Designing a nanobody against PTS galactitol transporter subunit IIB

Our target is PTS galactitol transporter subunit IIB from an Actinomycetes bacterium: MNTEKNRKKKILCSCGTGIASCSFISSEIEKLLAENGVDAEIIKCRMSDINDYCRKVDLIISTAQLPPSIDKTKISGIPFITGNNLEETKEEILKFFGK

Our starting nanobody, numbered sequentially along its chain, is: DVQLVESGGGLVQPGGSLRLSCAASGDFIEILLAGWYRQAPGKQRELVATIYIRGRTDYADSVKGRFTISRDNAKNTVYLQMNSLRPEDTAVYYCNAGVRESEEYLAEYWGQGTLVTVSS

Co-folded model of the target and the binder:
Amino acid sequence: MNTEKNRKKKILCSCGTGIASCSFISSEIEKLLAENGVDAEIIKCRMSDINDYCRKVDLIISTAQLPPSIDKTKISGIPFITGNNLEETKEEILKFFGK
Amino acid sequence: DVQLVESGGGLVQPGGSLRLSCAASGDFIEILLAGWYRQAPGKQRELVATIYIRGRTDYADSVKGRFTISRDNAKNTVYLQMNSLRPEDTAVYYCNAGVRESEEYLAEYWGQGTLVTVSS
């Protein structure tokens, strides 16, 4: 009965506190999702807040290493910065959403 | 086990120029992105400029047209060319870098800061 609360998936974008990479990466993810008709919310957080946010989201995209205690699907955000393996990363994100 | 060392700060007259350098050393693969932040007395640290490995740059509105961030990958060094300096640019400038230490993640490092004083 609570599947309706999870119908709109949530992505957590996490990175270090001093680098603006989360804003760039989240913008790229928004573009990818819009181009493919995916309706998802993107939430950004610092690594210090990750334990509070990880339970509230469906997918984590991170440029920083996550604590080992995090039991959530995770995809590296590094390809958005480097361009290396970017298409594979985009496919992995879309596959999470059934595309 | 990465160190960022800033240099190039000092006293300069309004309208003058300085070039800040940030040299990265230690055990890492590459710098994926780097930035300069500054903190004036009594103010929060603010982002000044960012450069990404693929060449994208972003600037705070207050420095656009006057400051230029660049990088030399062979030297693992990031530069901030500061022209047309104003008293309000007076601050401690900090280098920040996202450094790739493995294939999947970057680690974030900060330098200790270099003081820039623009005095009339």
């Amino acid at each position: 009965m609570n599947t309706e609360k999870n119908r709109k998936k949530k992505i957590l974008c996490s990175c270090g506190t001093g680098i603006a990479s989360c804003s760039f990466i989240s913008s790229e993810i928004e573009k990818l999702l819009a181009e493919n008709g995916v309706d998802a919310e993107i939430i950004k957080c610092r690594m210090s807040d990750i334990n509070d946010y990880c339970r509230k989201v469906d997918l984590i995209i991170s440029t920083a290493q996550l604590p080992p205690s995090i039991d959530k699907t995770k995809i590296s955000g590094i390809p958005f910065i480097t361009g290396n393996n970017l298409e594979e990363t985009k496919e992995e994100i879309l596959k999470f959403f059934g595309k | 086990d990465v160190q960022l060392v800033e240099s190039g700060g000092g006293l300069v007259q309004p309208g003058g120029s300085l070039r800040l350098s940030c040299a990265a050393s230690g055990d890492f693969i590459e710098i994926l992105l780097a930035g300069w932040y500054r903190q004036a007395p009594g103010k929060q640290r603010e982002l000044v400029a960012t450069i990404y490995i693929r060449g994208r740059t972003d600037y705070a509105d207050s420095v656009k047209g006057r400051f230029t961030i660049s990088r030399d990958n062979a030297k693992n060094t990031v530069y901030l060319q500061m022209n047309s300096l104003r008293p309000e640019d007076t601050a401690v400038y900090y280098c920040n870098a996202g450094v790739r230490e493995s294939e999947e993640y970057l680690a974030e490092y900060w330098g200790q800061g270099t003081l820039v004083t623009v005095s009339s």

All structures, and the effects of all edits, are computed predictions rather than measurements.

We begin with L to W at binder position 106, in CDR3, where leucine rests against target T63 and I78 and makes a backbone hydrogen bond with T63. This variant is predicted to bind worse than the starting design, which remains our reference. The model cannot place it confidently, so crowding by the larger ring is only a guess.

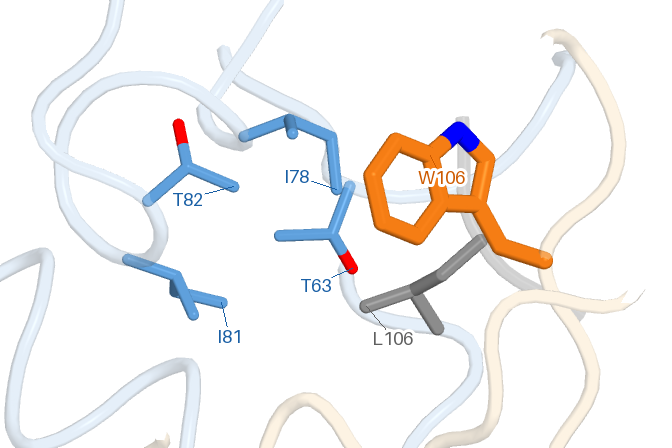
L to W at position 106 near target T63 and I78, with the old side chain gray, the new one orange and target residues blue. Dashes in these pictures mark polar contacts in a single prediction; the text counts only contacts that most of the models share.

Next come N to W at position 96 and R to Y at position 100, both in CDR3. The asparagine touches target G18 and I19; the arginine grazes I78 and T82. Where these edits are made, predicted affinity is preserved, and we keep neither. Binder W96 meets target G18 and A20, while Y100 finds no steady partner. Gains and losses elsewhere may cancel.

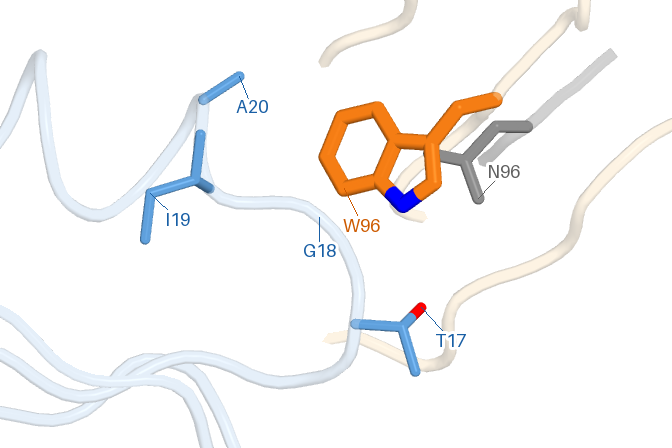
N to W at position 96, near target G18, I19 and A20.

In CDR2, R to K at position 54 changes a residue lying against target T82 and G83. In this model, binding appears no better or worse, so the reference stands. Lysine hydrogen-bonds to the T82 backbone, perhaps offsetting lost contacts with target G83 and I81.

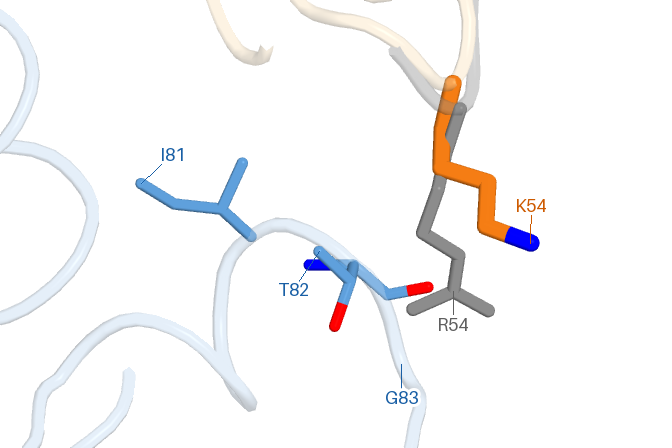
R to K at position 54, near target T82 and G83.

Now take Y to F at position 52, in CDR2, with E to D at position 104, in CDR3. The tyrosine touches target F24, and the glutamate has a backbone hydrogen bond to target S76. Predicted association is favored, and this pair becomes part of the reference. Both interactions survive, and the shorter aspartate also nestles against S76. That may help, but we cannot credit either edit alone.

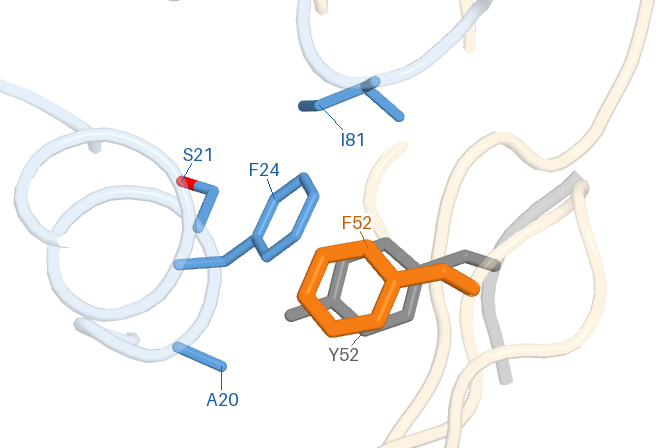
Y to F at position 52, near target S21 and F24.

Consider L to H at position 33, in CDR1, with L to V at position 106. The first leucine touches target A20 and S21, the second T63 and I78. For this variant, the modelled interface binds worse. Histidine loses A20, and valine stops packing against T63, though its backbone bond holds. Added polarity or shortened reach could be responsible.

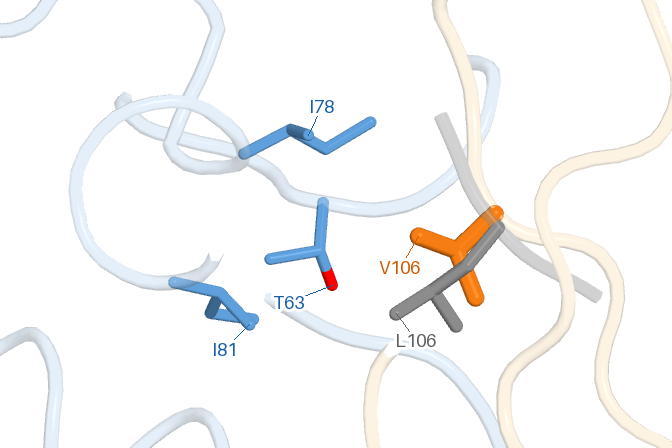
L to V at position 106, near target T63 and I78.

Next we pair R to Q at position 100, which brushes target I78 and T82, with L to I at position 106, which sits against T63 and I78. With these edits, predicted affinity slips. Both positions keep their contacts, but binder L32 loses target I78 and binder D104 loses its S76 hydrogen bond. Possibly isoleucine, branching close to the backbone, shifts the loop.

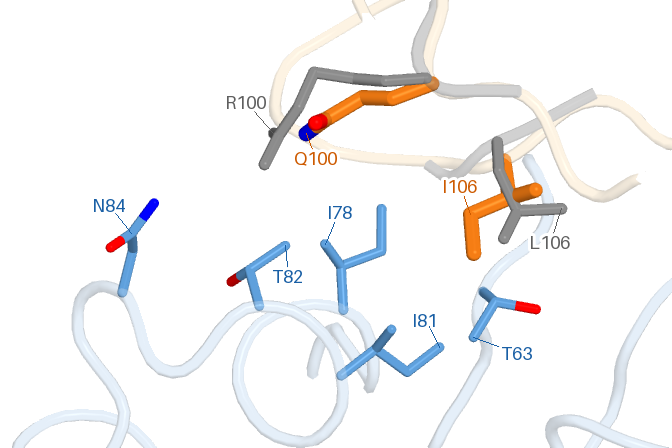
L to I at position 106 and R to Q at position 100, near target T63, I78 and T82.

E to D at position 103 shortens a CDR3 residue that only skims target I78 and N85. In this model, the binder appears no better or worse, and the edit is dropped. Aspartate makes no lasting contact, suggesting a peripheral position. Binder D104 again loses its hydrogen bond, so that loss need not be costly.

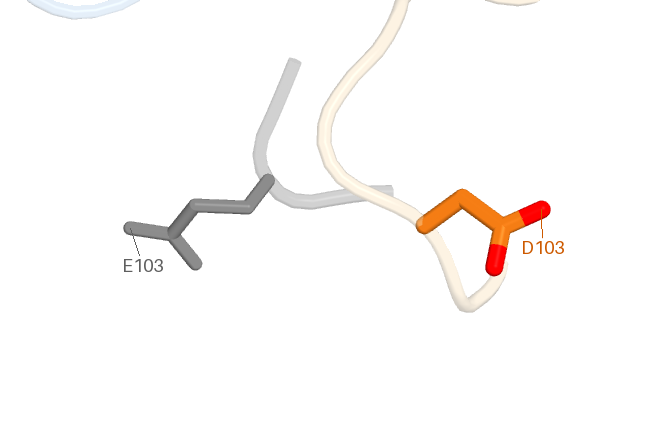
E to D at position 103, with the old binder laid onto the new pose.

What about L to M at position 106, replacing the leucine against target T63 and I78? Predicted association is favored over the reference, and we carry this edit forward. Methionine keeps those contacts and the backbone bond, and also reaches target I81. Its flexible, unbranched chain probably fits this hydrophobic patch more fully.

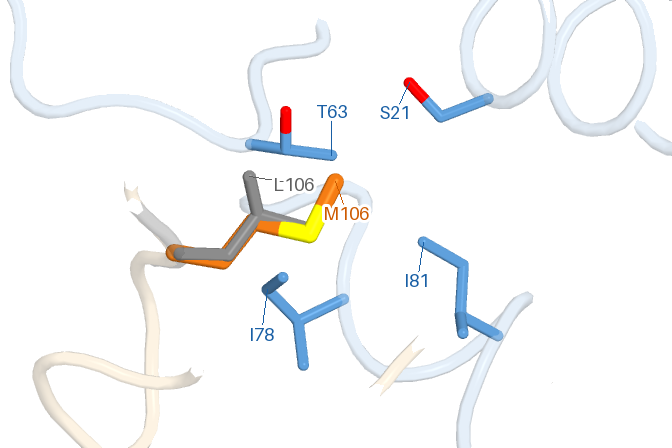
L to M at position 106, near target T63, I78 and I81.

Next door, Y to E at position 105 replaces a ring lying across target T63, A64 and Q65. This variant is predicted to bind worse. Glutamate retains only Q65, and its binder neighbors lose target S76 and I81. The ring may both cover the surface and steady CDR3.

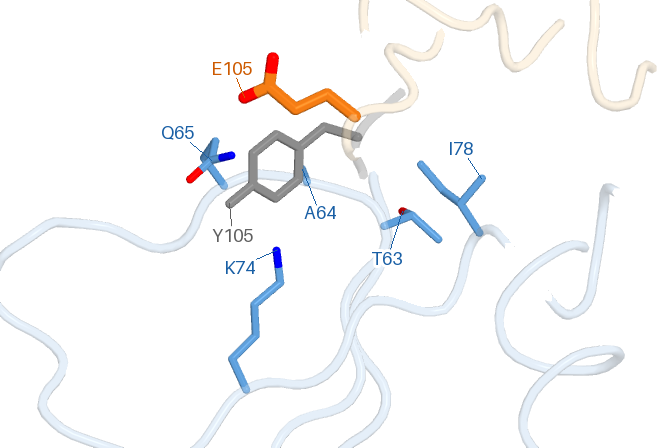
Y to E at position 105, near target T63, A64 and Q65.

Now we combine L to Y at position 33, which touches target A20 and S21, with Y to Q at position 105, which spans T63 to Q65. Where both are made, predicted affinity falls sharply. Binder Y33 trades target A20 for I81, and Q105 has no stable contact. Extra bulk at one site may compound lost packing at the other.

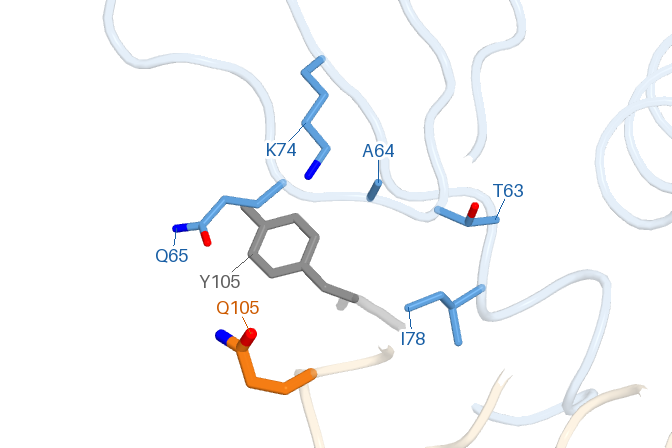
Y to Q at position 105, near target T63, A64 and Q65.

Take R to H at position 54, against target T82 and G83, with M to V at position 106, against T63, I78 and I81. In this model, the pair leaves binding far worse. Histidine hydrogen-bonds to the T82 backbone, while valine keeps only I78 and loses the T63 backbone bond. Valine's short reach is a plausible cause, though it is not tested alone.

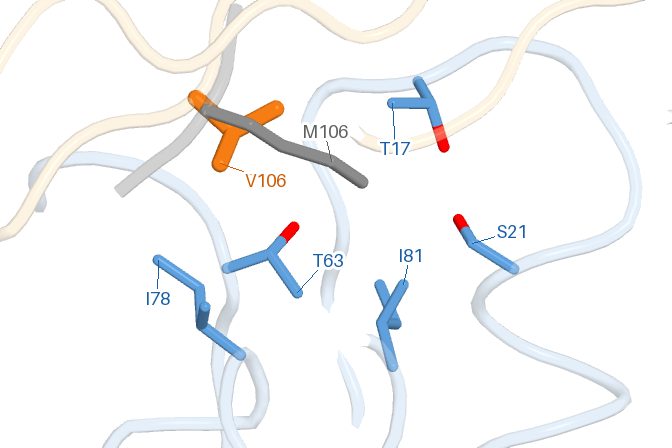
M to V at position 106, near target T63, I78 and I81.

Back in CDR2, R to F at position 56 replaces an arginine leaning on target F24. Predicted association is on par with the reference, which we retain. The new ring makes no consistent contact, suggesting that the arginine's packing contributes little.

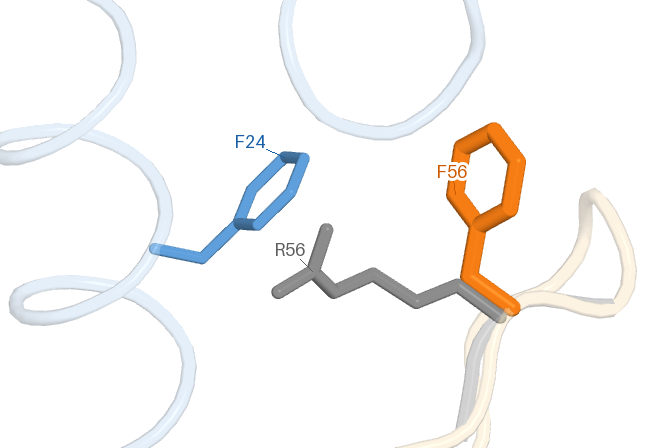
R to F at position 56, near target F24.

Here is Y to Q at position 105 by itself, removing the ring from target T63, A64 and Q65. For this variant, the modelled interface binds worse. Glutamine hydrogen-bonds to Q65, apparently too little to replace the packing. The loss is milder than with tyrosine added at position 33, suggesting that edit carries its own cost.

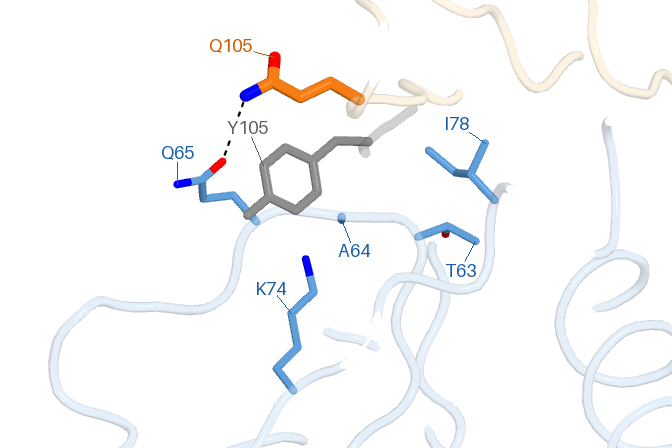
Y to Q at position 105, beside target T63, A64 and Q65.

In CDR1, L to H at position 32 alters a leucine touching target I78 and T82. Where this edit is made, predicted affinity drops steeply. Histidine keeps T82 but loses I78, probably because a polar ring is a poor partner for that nonpolar side chain.

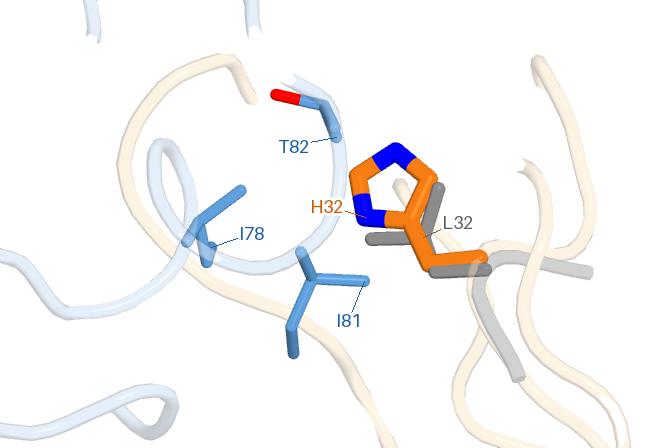
L to H at position 32, near target I78, I81 and T82.

Now come D to Y at position 104, which touches target S76, and M to Y at position 106, which touches T63, I78 and I81. In this model, the binder appears far worse at binding. Yet those contacts persist, and binder Y106 adds hydrogen bonds to target S21 and T63. The contacts do not explain this result.

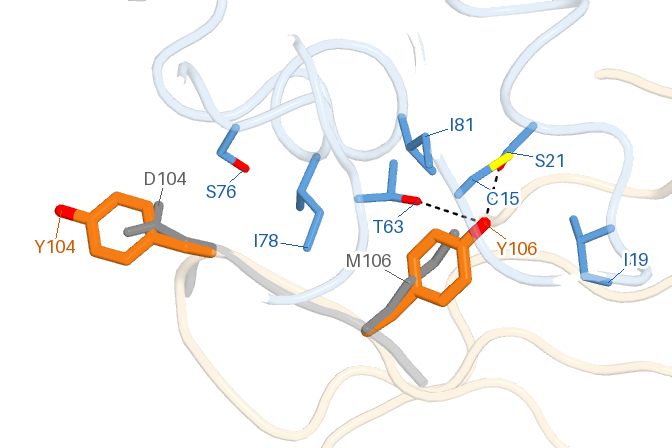
D to Y at position 104 and M to Y at position 106, near target S21, T63 and S76.

Y to P at position 105 exchanges the tyrosine over target T63, A64 and Q65 for proline. Predicted association is disfavored relative to the reference. Proline keeps A64 and Q65 but misses T63, and binder M106 loses target I81. A smaller surface and constrained backbone may both contribute.

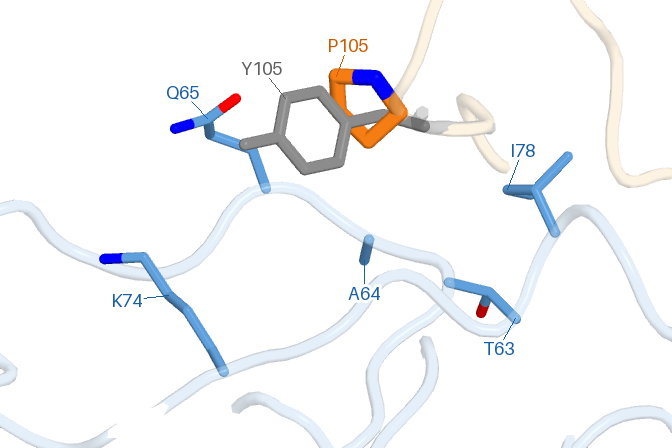
Y to P at position 105, near target T63, A64 and Q65.

Consider L to G at position 33, against target A20 and S21, with Y to D at position 105, over T63 to Q65. This variant is predicted to bind far worse. Glycine merely brushes target I19, and aspartate loses T63. Other binder residues gain contact with I19 or lose I78 and I81, suggesting that the nanobody shifts when both larger side chains go.

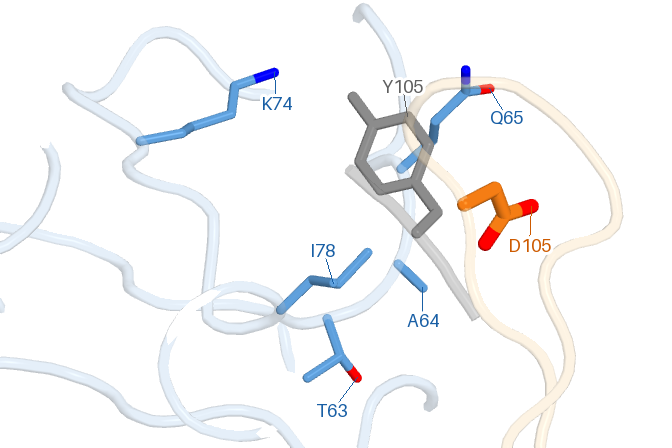
Y to D at position 105, near target T63, A64 and Q65.

Our best design therefore carries Y to F at position 52, E to D at position 104 and L to M at position 106: DVQLVESGGGLVQPGGSLRLSCAASGDFIEILLAGWYRQAPGKQRELVATIFIRGRTDYADSVKGRFTISRDNAKNTVYLQMNSLRPEDTAVYYCNAGVRESEDYMAEYWGQGTLVTVSS

It is predicted to bind far better than the start, with moderate confidence in the modelled interface.

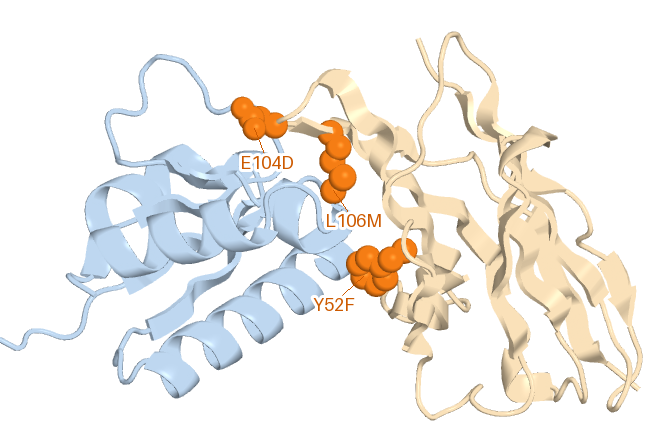
The final complex, with the target pale blue, the binder pale orange and the changed side chains as orange spheres.

So what does this target want? The predictions favor nonpolar side chains against its I78 and I81 patch: leucine at binder position 32 and methionine at 106, whose backbone pairs with target T63. They favor tyrosine at 105, spread across target T63 to Q65, and probably leucine at 33. Phenylalanine at 52 and aspartate at 104 are favored as a pair, facing target F24 and S76. Binder Y37, E108 and W110 hydrogen-bond to the target's T17 to I19 stretch, though their importance is untested.

Binder positions 54, 56 and 103 tolerate the single edits tried. The predictions argue against histidine at 32, smaller replacements for the tyrosine at 105, and tryptophan at 106. Valine, isoleucine and tyrosine at 106 also look unfavorable, though only paired edits test them. Overall, they favor well-fitted packing over trading it for extra hydrogen bonds.